Designing a nanobody against an HTH cro/C1-type protein

A lone tryptophan sits in a loop between two helices of our target, an HTH cro/C1-type domain-containing protein from Rhodobacterales. The site around it includes helices rich in glutamate and lysine, and a tail studded with prolines.

The target sequence: MITGNQIRIARFALRWSVTELSEKSGVSVRTLKRIEATDSVPSASASTVQEIKKCLETSGIEFIGTPDDRPGIRIGEPKIPRA

The starting nanobody: QVQLQESGGGLVQAGGSLRLSCAAAGRTSIINAVGWFRQAPGKEREFVGTMFLGLGRTYYADSVKGRFIISRDNAKNTVYLQMNSLKPEDTAVYYCAADVYKPGGGGSYNYWGQGTQVTVSS

The predicted pose of the binder on its target:
């Protein structure tokens, strides 16, 4: 589980607009804005949050901690695609 | 959704340099990574290197590390492969390929260019 704040921080670290994350994740701008406004676990469906999470992780974001214990991010290694 | 076109191939002497270009068109905003591959006659296609367009991180096959450099020009939607200290073994058709963000995950290069020939003479 990740927080809306962790998503907002990750997007900012990648220098992406909300519109860019929307295009990459397939999640609407309206939904992304609602999710990112939440400092805790967002109320959106688990599958919606997972699509956003996958998009950010593919670019090298590592989500660390839990919602209740030092939630954060690390700039890690991206996943190298298979040929 | 995404179209790729390589250019810049040609004939070069060993020890020389050549820069390849990979121009992207279409839905370029969903490209996660652009990779370079090469295929010599009678051999399997091999990975050369890739750039992730998010943070610009690059990764290379051991055979080209220190000699090849991937760079980009975002205004032109173009990724470059600078090939230095070329060897006859680098002779191949070079392809660029794109991995894209998509629901259910990416993780493989789904879009490919047609290739450009690089020939390195002794």
């Amino acid at each position: 589980m990740i927080t809306g704040n962790q998503i907002r921080i990750a997007r900012f670290a990648l220098r992406w607009s909300v519109t860019e994350l929307s295009e990459k994740s397939g999640v609407s701008v309206r939904t992304l804005k609602r999710i990112e406004a939440t400092d805790s676990v967002p109320s959106a469906s688990a599958s919606t949050v997972q699509e956003i999470k996958k998009c950010l992780e593919t670019s090298g974001i590592e989500f660390i901690g839990t919602p209740d214990d030092r939630p954060g991010i690390r700039i890690g290694e991206p996943k190298i695609p298979r040929a | 959704q995404v179209q790729l076109q390589e250019s810049g191939g040609g004939l070069v002497q060993a020890g020389g340099s050549l820069r390849l270009s990979c121009a992207a068109a279409g839905r370029t905003s969903i490209i996660n990574a652009v990779g370079w591959f090469r295929q010599a006659p009678g051999k399997e296609r091999e990975f050369v290197g890739t750039m992730f367009l998010g943070l610009g991180r690059t990764y290379y096959a051991d055979s080209v590390k220190g000699r090849f450099i991937i760079s980009r020009d975002n205004a032109k939607n173009t990724v470059y492969l600078q090939m230095n200290s070329l060897k006859p073994e680098d002779t191949a058709v070079y392809y660029c390929a794109a991995d894209v963000y998509k629901p259910g995950g990416g993780g493989s290069y789904n879009y490919w260019g047609q290739g450009t020939q690089v020939t390195v003479s002794s």

Numbering runs sequentially along each chain and follows no antibody scheme. Every structure and outcome here is computed, and none is measured at the bench.

Where does the binder begin? In CDR3, Y101 lies against that tryptophan, target W16, while G107 and Y109 pair their backbones with target R82. In CDR2, F52 covers the target's tail from P78 to P81, L55 meets target L14, and R57 and Y59 engage target E77. In CDR1, S29 hydrogen-bonds to target E23 and K24. Each mutant is made from the best design so far, the parent, and judged against it.

If we adopt G104N in CDR3, is it worth keeping? No, predicted binding declines. The glycine's backbone hydrogen-bonds to target E51, and with asparagine the binder has no reliable placement. Glycine allows backbone angles that other residues find costly, so this loop may need its flexibility or its small size.

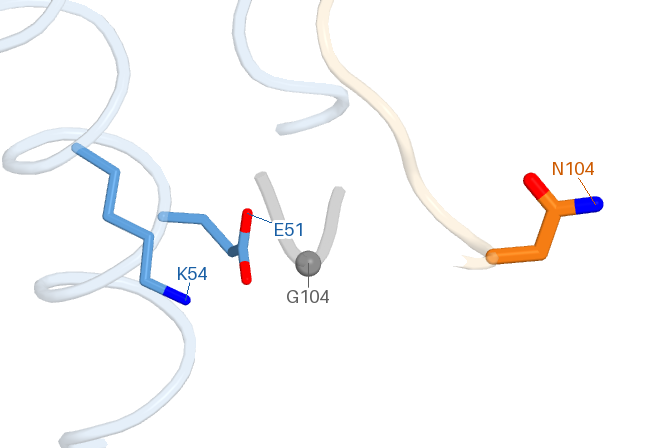
G104N laid onto the parent's pose near target E51 and K54, with the old side chain gray, the new one orange and target residues blue. In every panel, a dashed line is a polar contact in that particular model; the text counts only contacts that most of the models share.

Is the CDR2 mutant R57V a stronger binder than the parent? No, the two are predicted to be about equivalent, and the parent stays. Arginine forms a salt bridge with target E77, whereas valine makes no lasting contact, and binder Y59 also loses its hold on target E77 and P78. Those contacts appear dispensable here.

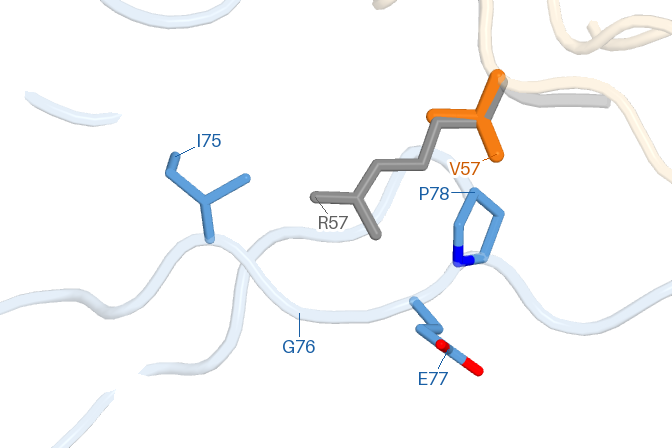
R57V beside target I75, G76, E77 and P78.

True or false: R57N strengthens binding? False; modelled binding gets weaker. The salt bridge to target E77 is again removed, and this time the whole pose becomes uncertain. Since valine is tolerated, lost charge alone cannot be the explanation. Perhaps valine suits the local strand conformation better than asparagine does.

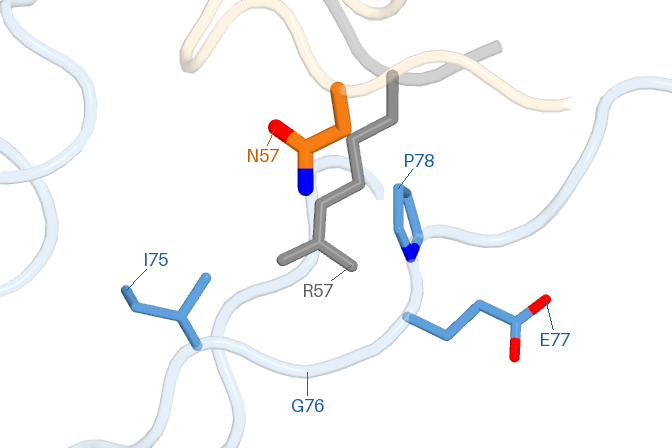
R57N with the target stretch from I75 to P78.

Does P103G, in CDR3, make the binder stick better? Yes, predicted binding improves greatly, and this mutant becomes the parent. Proline only grazes target S25 and E51, and glycine only grazes E51 and K54. The gain appears next door, where binder G104 forms a backbone-to-backbone hydrogen bond with target C55. Removing the rigid ring plausibly lets the loop settle against that helix.

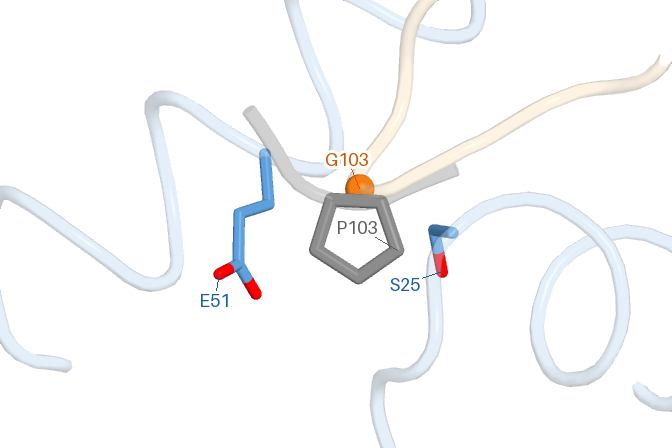
P103G near target S25 and E51.

What does G107I, further along CDR3, do to affinity? It lowers predicted affinity sharply. Glycine pairs its backbone with that of target R82, while the isoleucine mutant finds no dependable pose. A bulky, branched side chain may keep the two backbones from lining up.

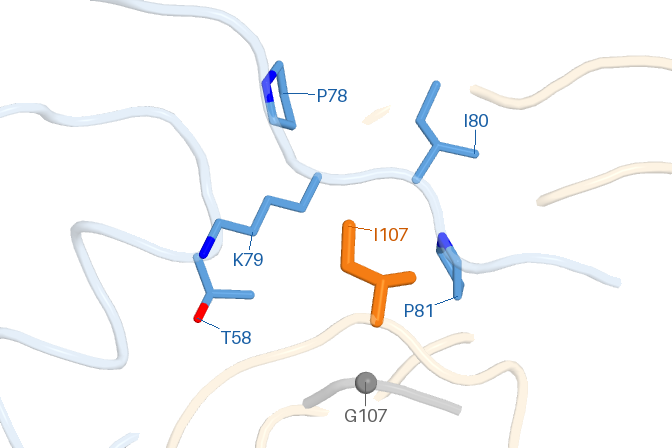
G107I with target T58 and the tail from P78 to P81.

Is binding preserved in the CDR2 mutant L55M? No, it is predicted to be reduced. Leucine rests on target L14, and the longer methionine reaches both L14 and I75. The contacts do not explain the decline, but they do teach us that touching more of the target need not help.

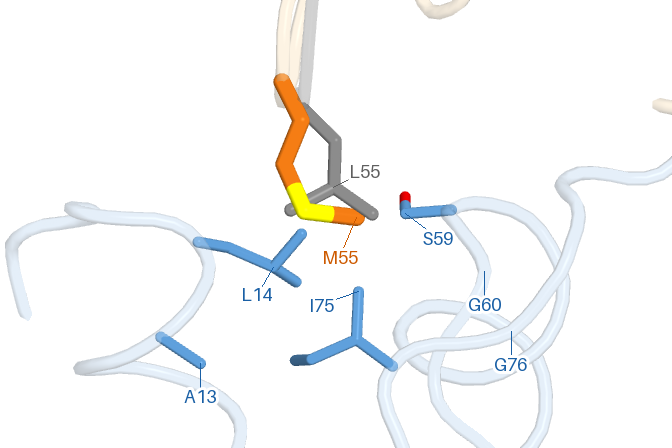
L55M among target A13, L14, S59 and I75.

Would A33S, in CDR1, be worth adopting? No, computed binding declines with it. Alanine has no consistent target contact; serine brushes target P81, and binder S108 comes to lie on target R82. These small additions offer no clear reason for the loss.

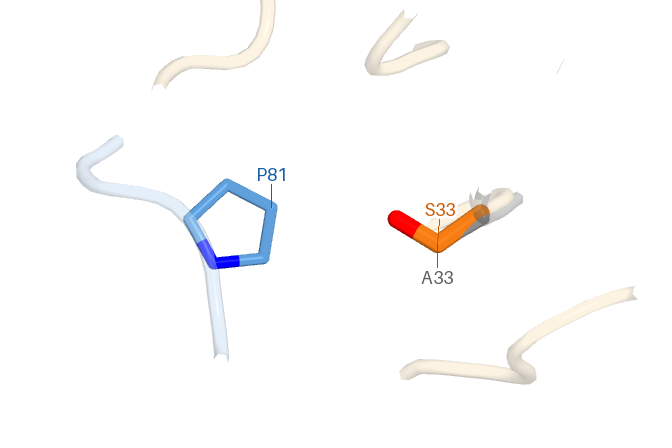
A33S beside target P81.

Is L53W, in CDR2, a stronger binder than the parent? No, it is predicted to be weaker. Neither leucine nor tryptophan holds steadily to the target, although binder S108 again settles on target R82. The cause is not visible in the contacts; in this pose, the large ring seems to have no partner.

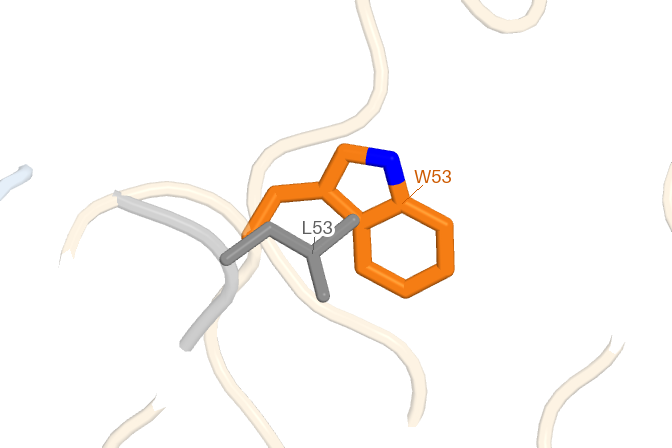
L53W, with no target residue close enough to be drawn.

True or false: Y109T, in CDR3, strengthens binding? False; predicted binding gets far weaker. Tyrosine lies against target P81 and pairs its backbone with target R82, but the threonine mutant cannot be placed with confidence. Aromatic rings fit well against proline, and losing that support may also loosen the backbone pairing.

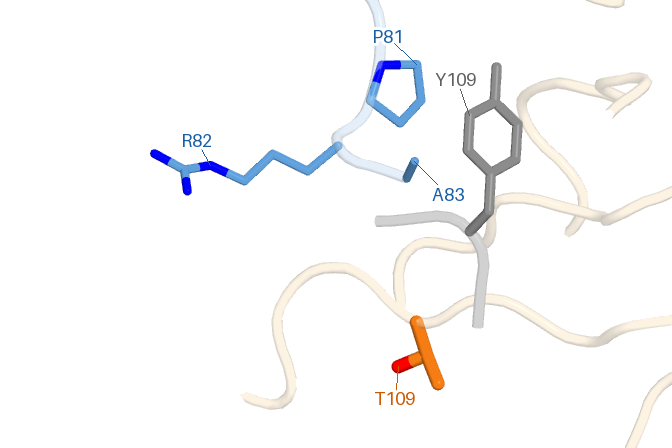
Y109T laid onto the parent's pose beside target P81, R82 and A83.

What is your view of N32T in CDR1: does it tighten the binder's grip? No, it makes modelled binding much worse. Asparagine only skims target T58 and S59, yet threonine leaves the pose unresolved. Such light contact hardly accounts for the loss, so asparagine may be helping to shape its own loop.

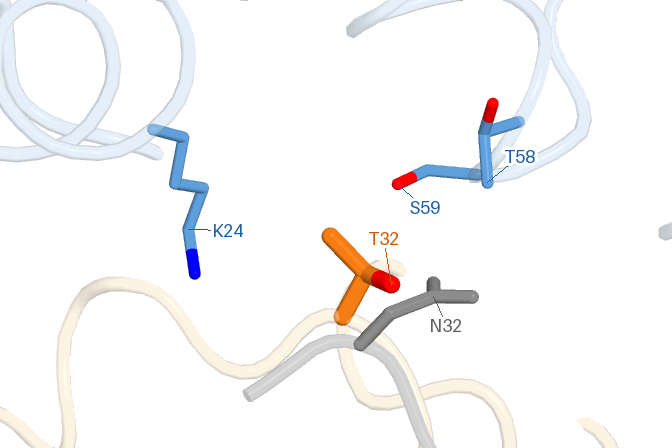
N32T near target K24, T58 and S59.

Can you tell what G107R does to affinity? It lowers computed affinity steeply. The parent's backbone bond to target R82 gives way to an uncertain complex. With both a greasy and a charged replacement faring badly, the likeliest reading is that this position needs glycine's compactness or backbone freedom.

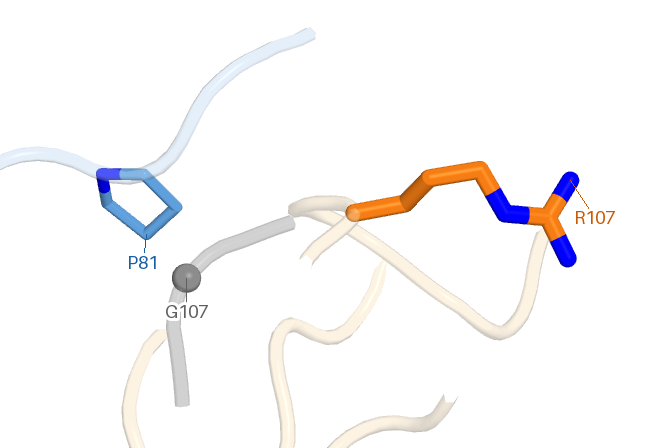
G107R laid onto the parent's pose near target P81.

Is binding preserved when I30V, N32K, L55F and Y101W come together? No, predicted binding is greatly reduced. Binder V30 grazes target E23 as isoleucine does, and K32 presses on target T58, which asparagine only skims. F55 adds target A13, I61 and I75 to the L14 contact, and binder R57 gains target P78. W101 keeps tyrosine's neighbours but loses its hydrogen bond to target S59.

Meanwhile, the backbone bonds from binder G104 to target C55, and from G107 and Y109 to target R82, all disappear. The added bulk may push CDR3 out of register, though we cannot blame any one substitution.

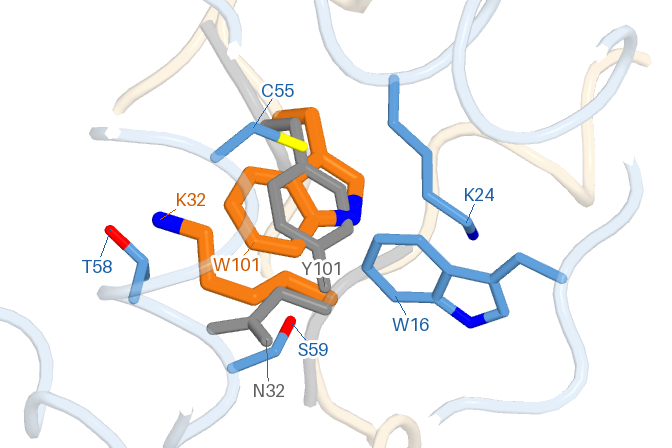
Y101W and N32K with target W16, K24, C55, T58 and S59.

If we adopt F52D, R57K, G103D and G107M together, are they worth keeping? No, predicted binding falls a long way, and no trustworthy pose remains. Aspartate replaces the ring covering target P78 to P81, and lysine replaces an arginine bonded to target G76 and E77. Another aspartate arrives near target E51, where it could be repelled. Losing G107, the partner of target R82, might be damaging enough, but the effects are not separated.

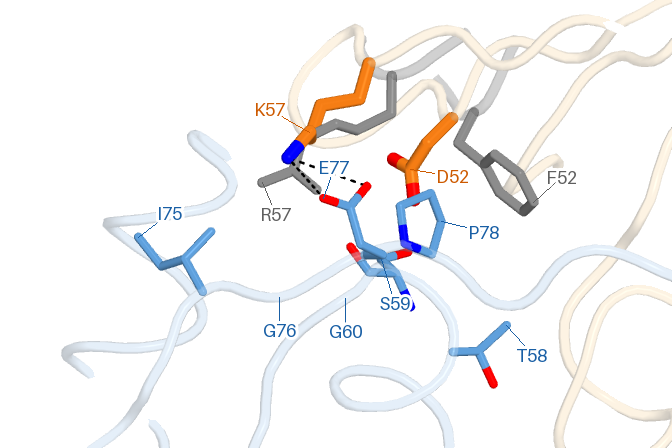
F52D and R57K near target T58, S59 and I75 to P78.

Is the mutant carrying R27S, S29D, D99E and S108L a stronger binder than the parent? No, it is predicted to be far weaker, with no settled placement. In the parent, R27 brushes target E23, S29 bonds to target E23 and K24, D99 rests on target P81, and S108 skims target P81 and R82. Repulsion between the new aspartate and E23 is one plausible contributor.

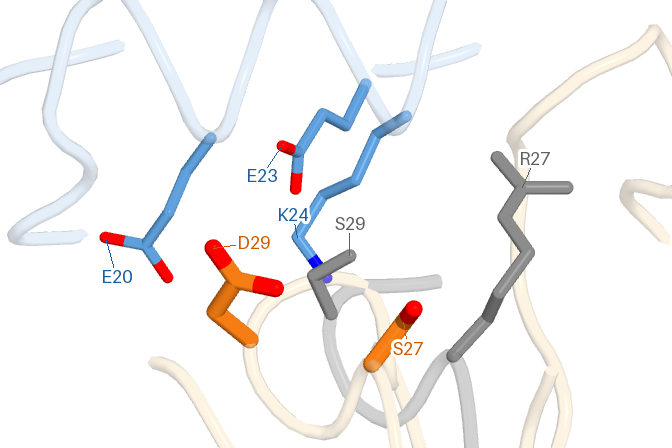
S29D and R27S beside target E20, E23 and K24.

True or false: S29D, L55I, G106D and N110I together strengthen binding? False; computed binding gets much weaker, and the pose is in doubt. Aspartate again replaces the serine bonded to target E23, and isoleucine reshapes the side chain resting on target L14. In the parent's CDR3, G106 only grazes target T58 and N110 has no regular partner. Added negative charge is a suspect, though an unproven one.

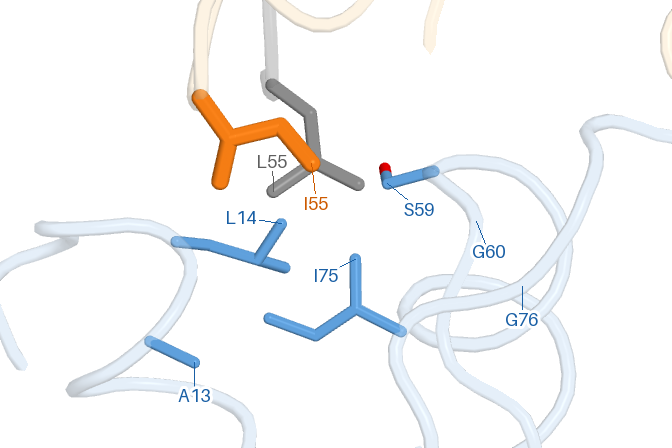
L55I among target A13, L14, S59 and I75.

Does G104L help the binder stick? No, it makes predicted binding far worse. In this parent the glycine pairs its backbone with target C55, and leucine leaves no convincing complex. Taken with the asparagine mutant, this suggests that the loop passes too close to the helix, or turns too tightly, to carry a side chain here.

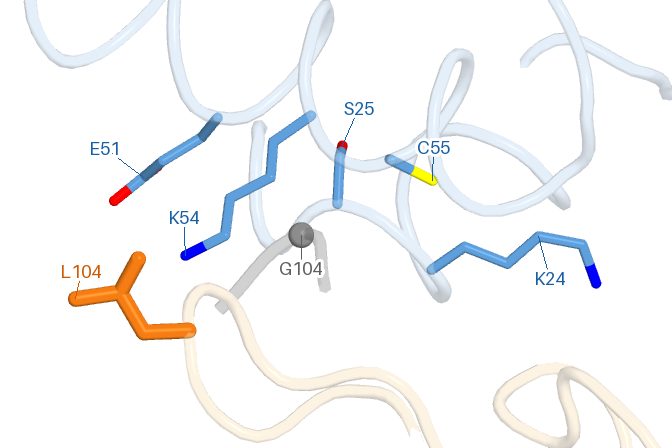
G104L laid onto the parent's pose near target K24, E51, K54 and C55.

What do F52L, Y59K, Y101R and G103L together do to affinity? They lower modelled affinity severely, leaving the binder without a firm position. The aromatic rings of F52 on the target's tail, Y59 on target P78 and I80, and Y101 beside target W16 all go at once. Leucine also fills the glycine position next to target E51 and K54. Lost packing and lost flexibility may both contribute.

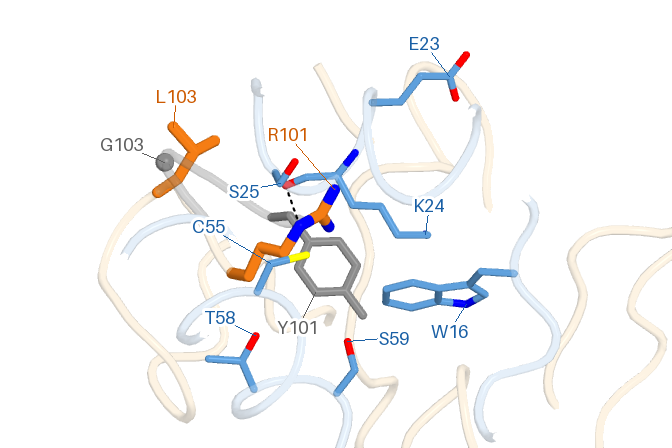
Y101R and G103L with target W16, K24, S25, C55 and S59.

Is binding preserved with S29R, A33S, F52I and L53W combined? It is predicted to be preserved and improved, and this mutant becomes the parent. The pose shifts. Binder R29 trades serine's hydrogen bond to target E23 for a salt bridge, lies along target E20 and E23, and keeps the backbone bond to target K24. I52 sits on target S59 and P78, where phenylalanine spanned P78 to P81. At two previously idle positions, S33 brushes target P78 and W53 makes a backbone hydrogen bond to target W16.

CDR1 engages further: I30 meets target E23, I31 bonds through its backbone to target K24, and N32 bonds to the backbone of target C55. In exchange, binder F37 leaves target A83, and R57 gives up target G76 and E77. Recall that A33S and L53W each hurt alone. They may suit the shifted pose, or the other substitutions may outweigh them, so the credit belongs to the set.

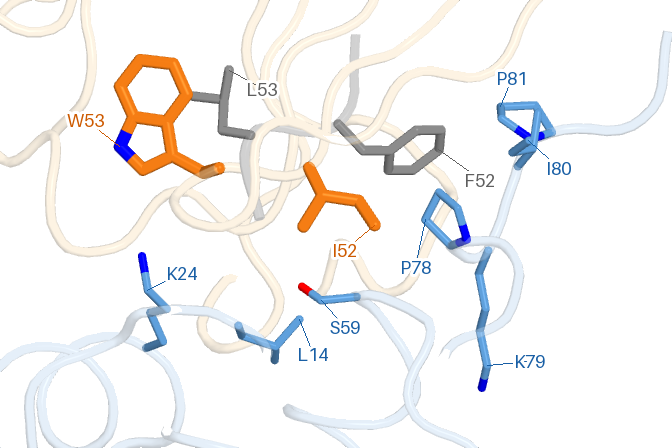
F52I and L53W with target L14, K24, S59 and P78 to P81.

Would R27Q, I30L, D99K and Y109N be worth adopting as a group? No, predicted binding declines heavily, and no reliable pose emerges. In the parent, R27 and D99 only graze target E23 and T58 respectively, while I30 rests on E23 and Y109 on target P81. Losing the tyrosine ring echoes Y109T, but any of the others could share the blame.

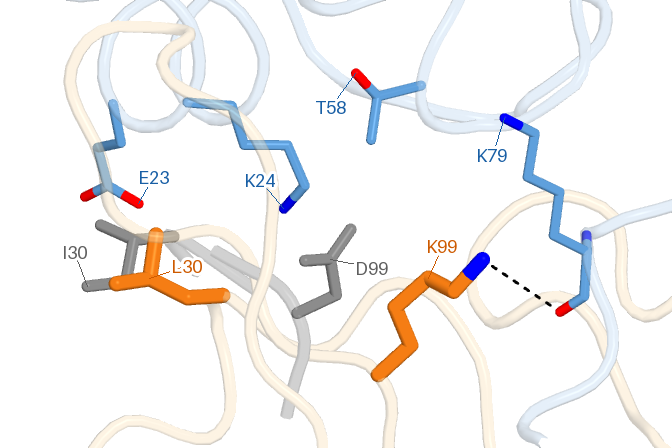
I30L and D99K near target E23, K24, T58 and K79.

The best design overall therefore carries P103G together with S29R, A33S, F52I and L53W. It is predicted to bind far better than the starting nanobody, through a confidently modelled interface.

Its sequence: QVQLQESGGGLVQAGGSLRLSCAAAGRTRIINSVGWFRQAPGKEREFVGTMIWGLGRTYYADSVKGRFIISRDNAKNTVYLQMNSLKPEDTAVYYCAADVYKGGGGGSYNYWGQGTQVTVSS

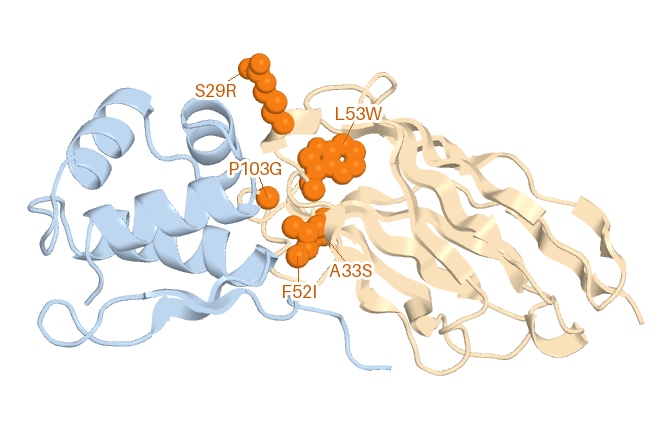
The whole final complex, with the target pale blue, the binder pale orange and side chains that differ from the start as orange spheres.

So what does this target want from a binder? The predictions favor a CDR1 laid along its helices, with arginine at binder position 29 facing the acidic E20 and E23, isoleucines at 30 and 31 beside target E23 and K24, and asparagine at 32 bonding to target C55 and S59. In CDR2 they favor leucine at 55 on target L14, with I52 and W53 supported only as part of their combination. Binder R57 and Y59 end up bonding to the target's backbone at I75 and G76, and the salt bridge to E77 appears optional.

They also favor aromatic rings on the target's tail: binder Y59 on P78, framework F47 on I80, and framework F37 with Y109 on P81. In CDR3, Y101 finishes against target E51, K54 and C55, hydrogen-bonding to E51. Glycine is preferred at binder positions 103, 104 and 107, although those comparisons all precede the shift in pose.

What should we avoid? The predictions discourage adding side chains at those glycines, putting threonine at 32 or 109, and, less certainly, placing an acid opposite target E23. Above all, they give little reward for extra bulk that comes at the cost of backbone hydrogen bonds.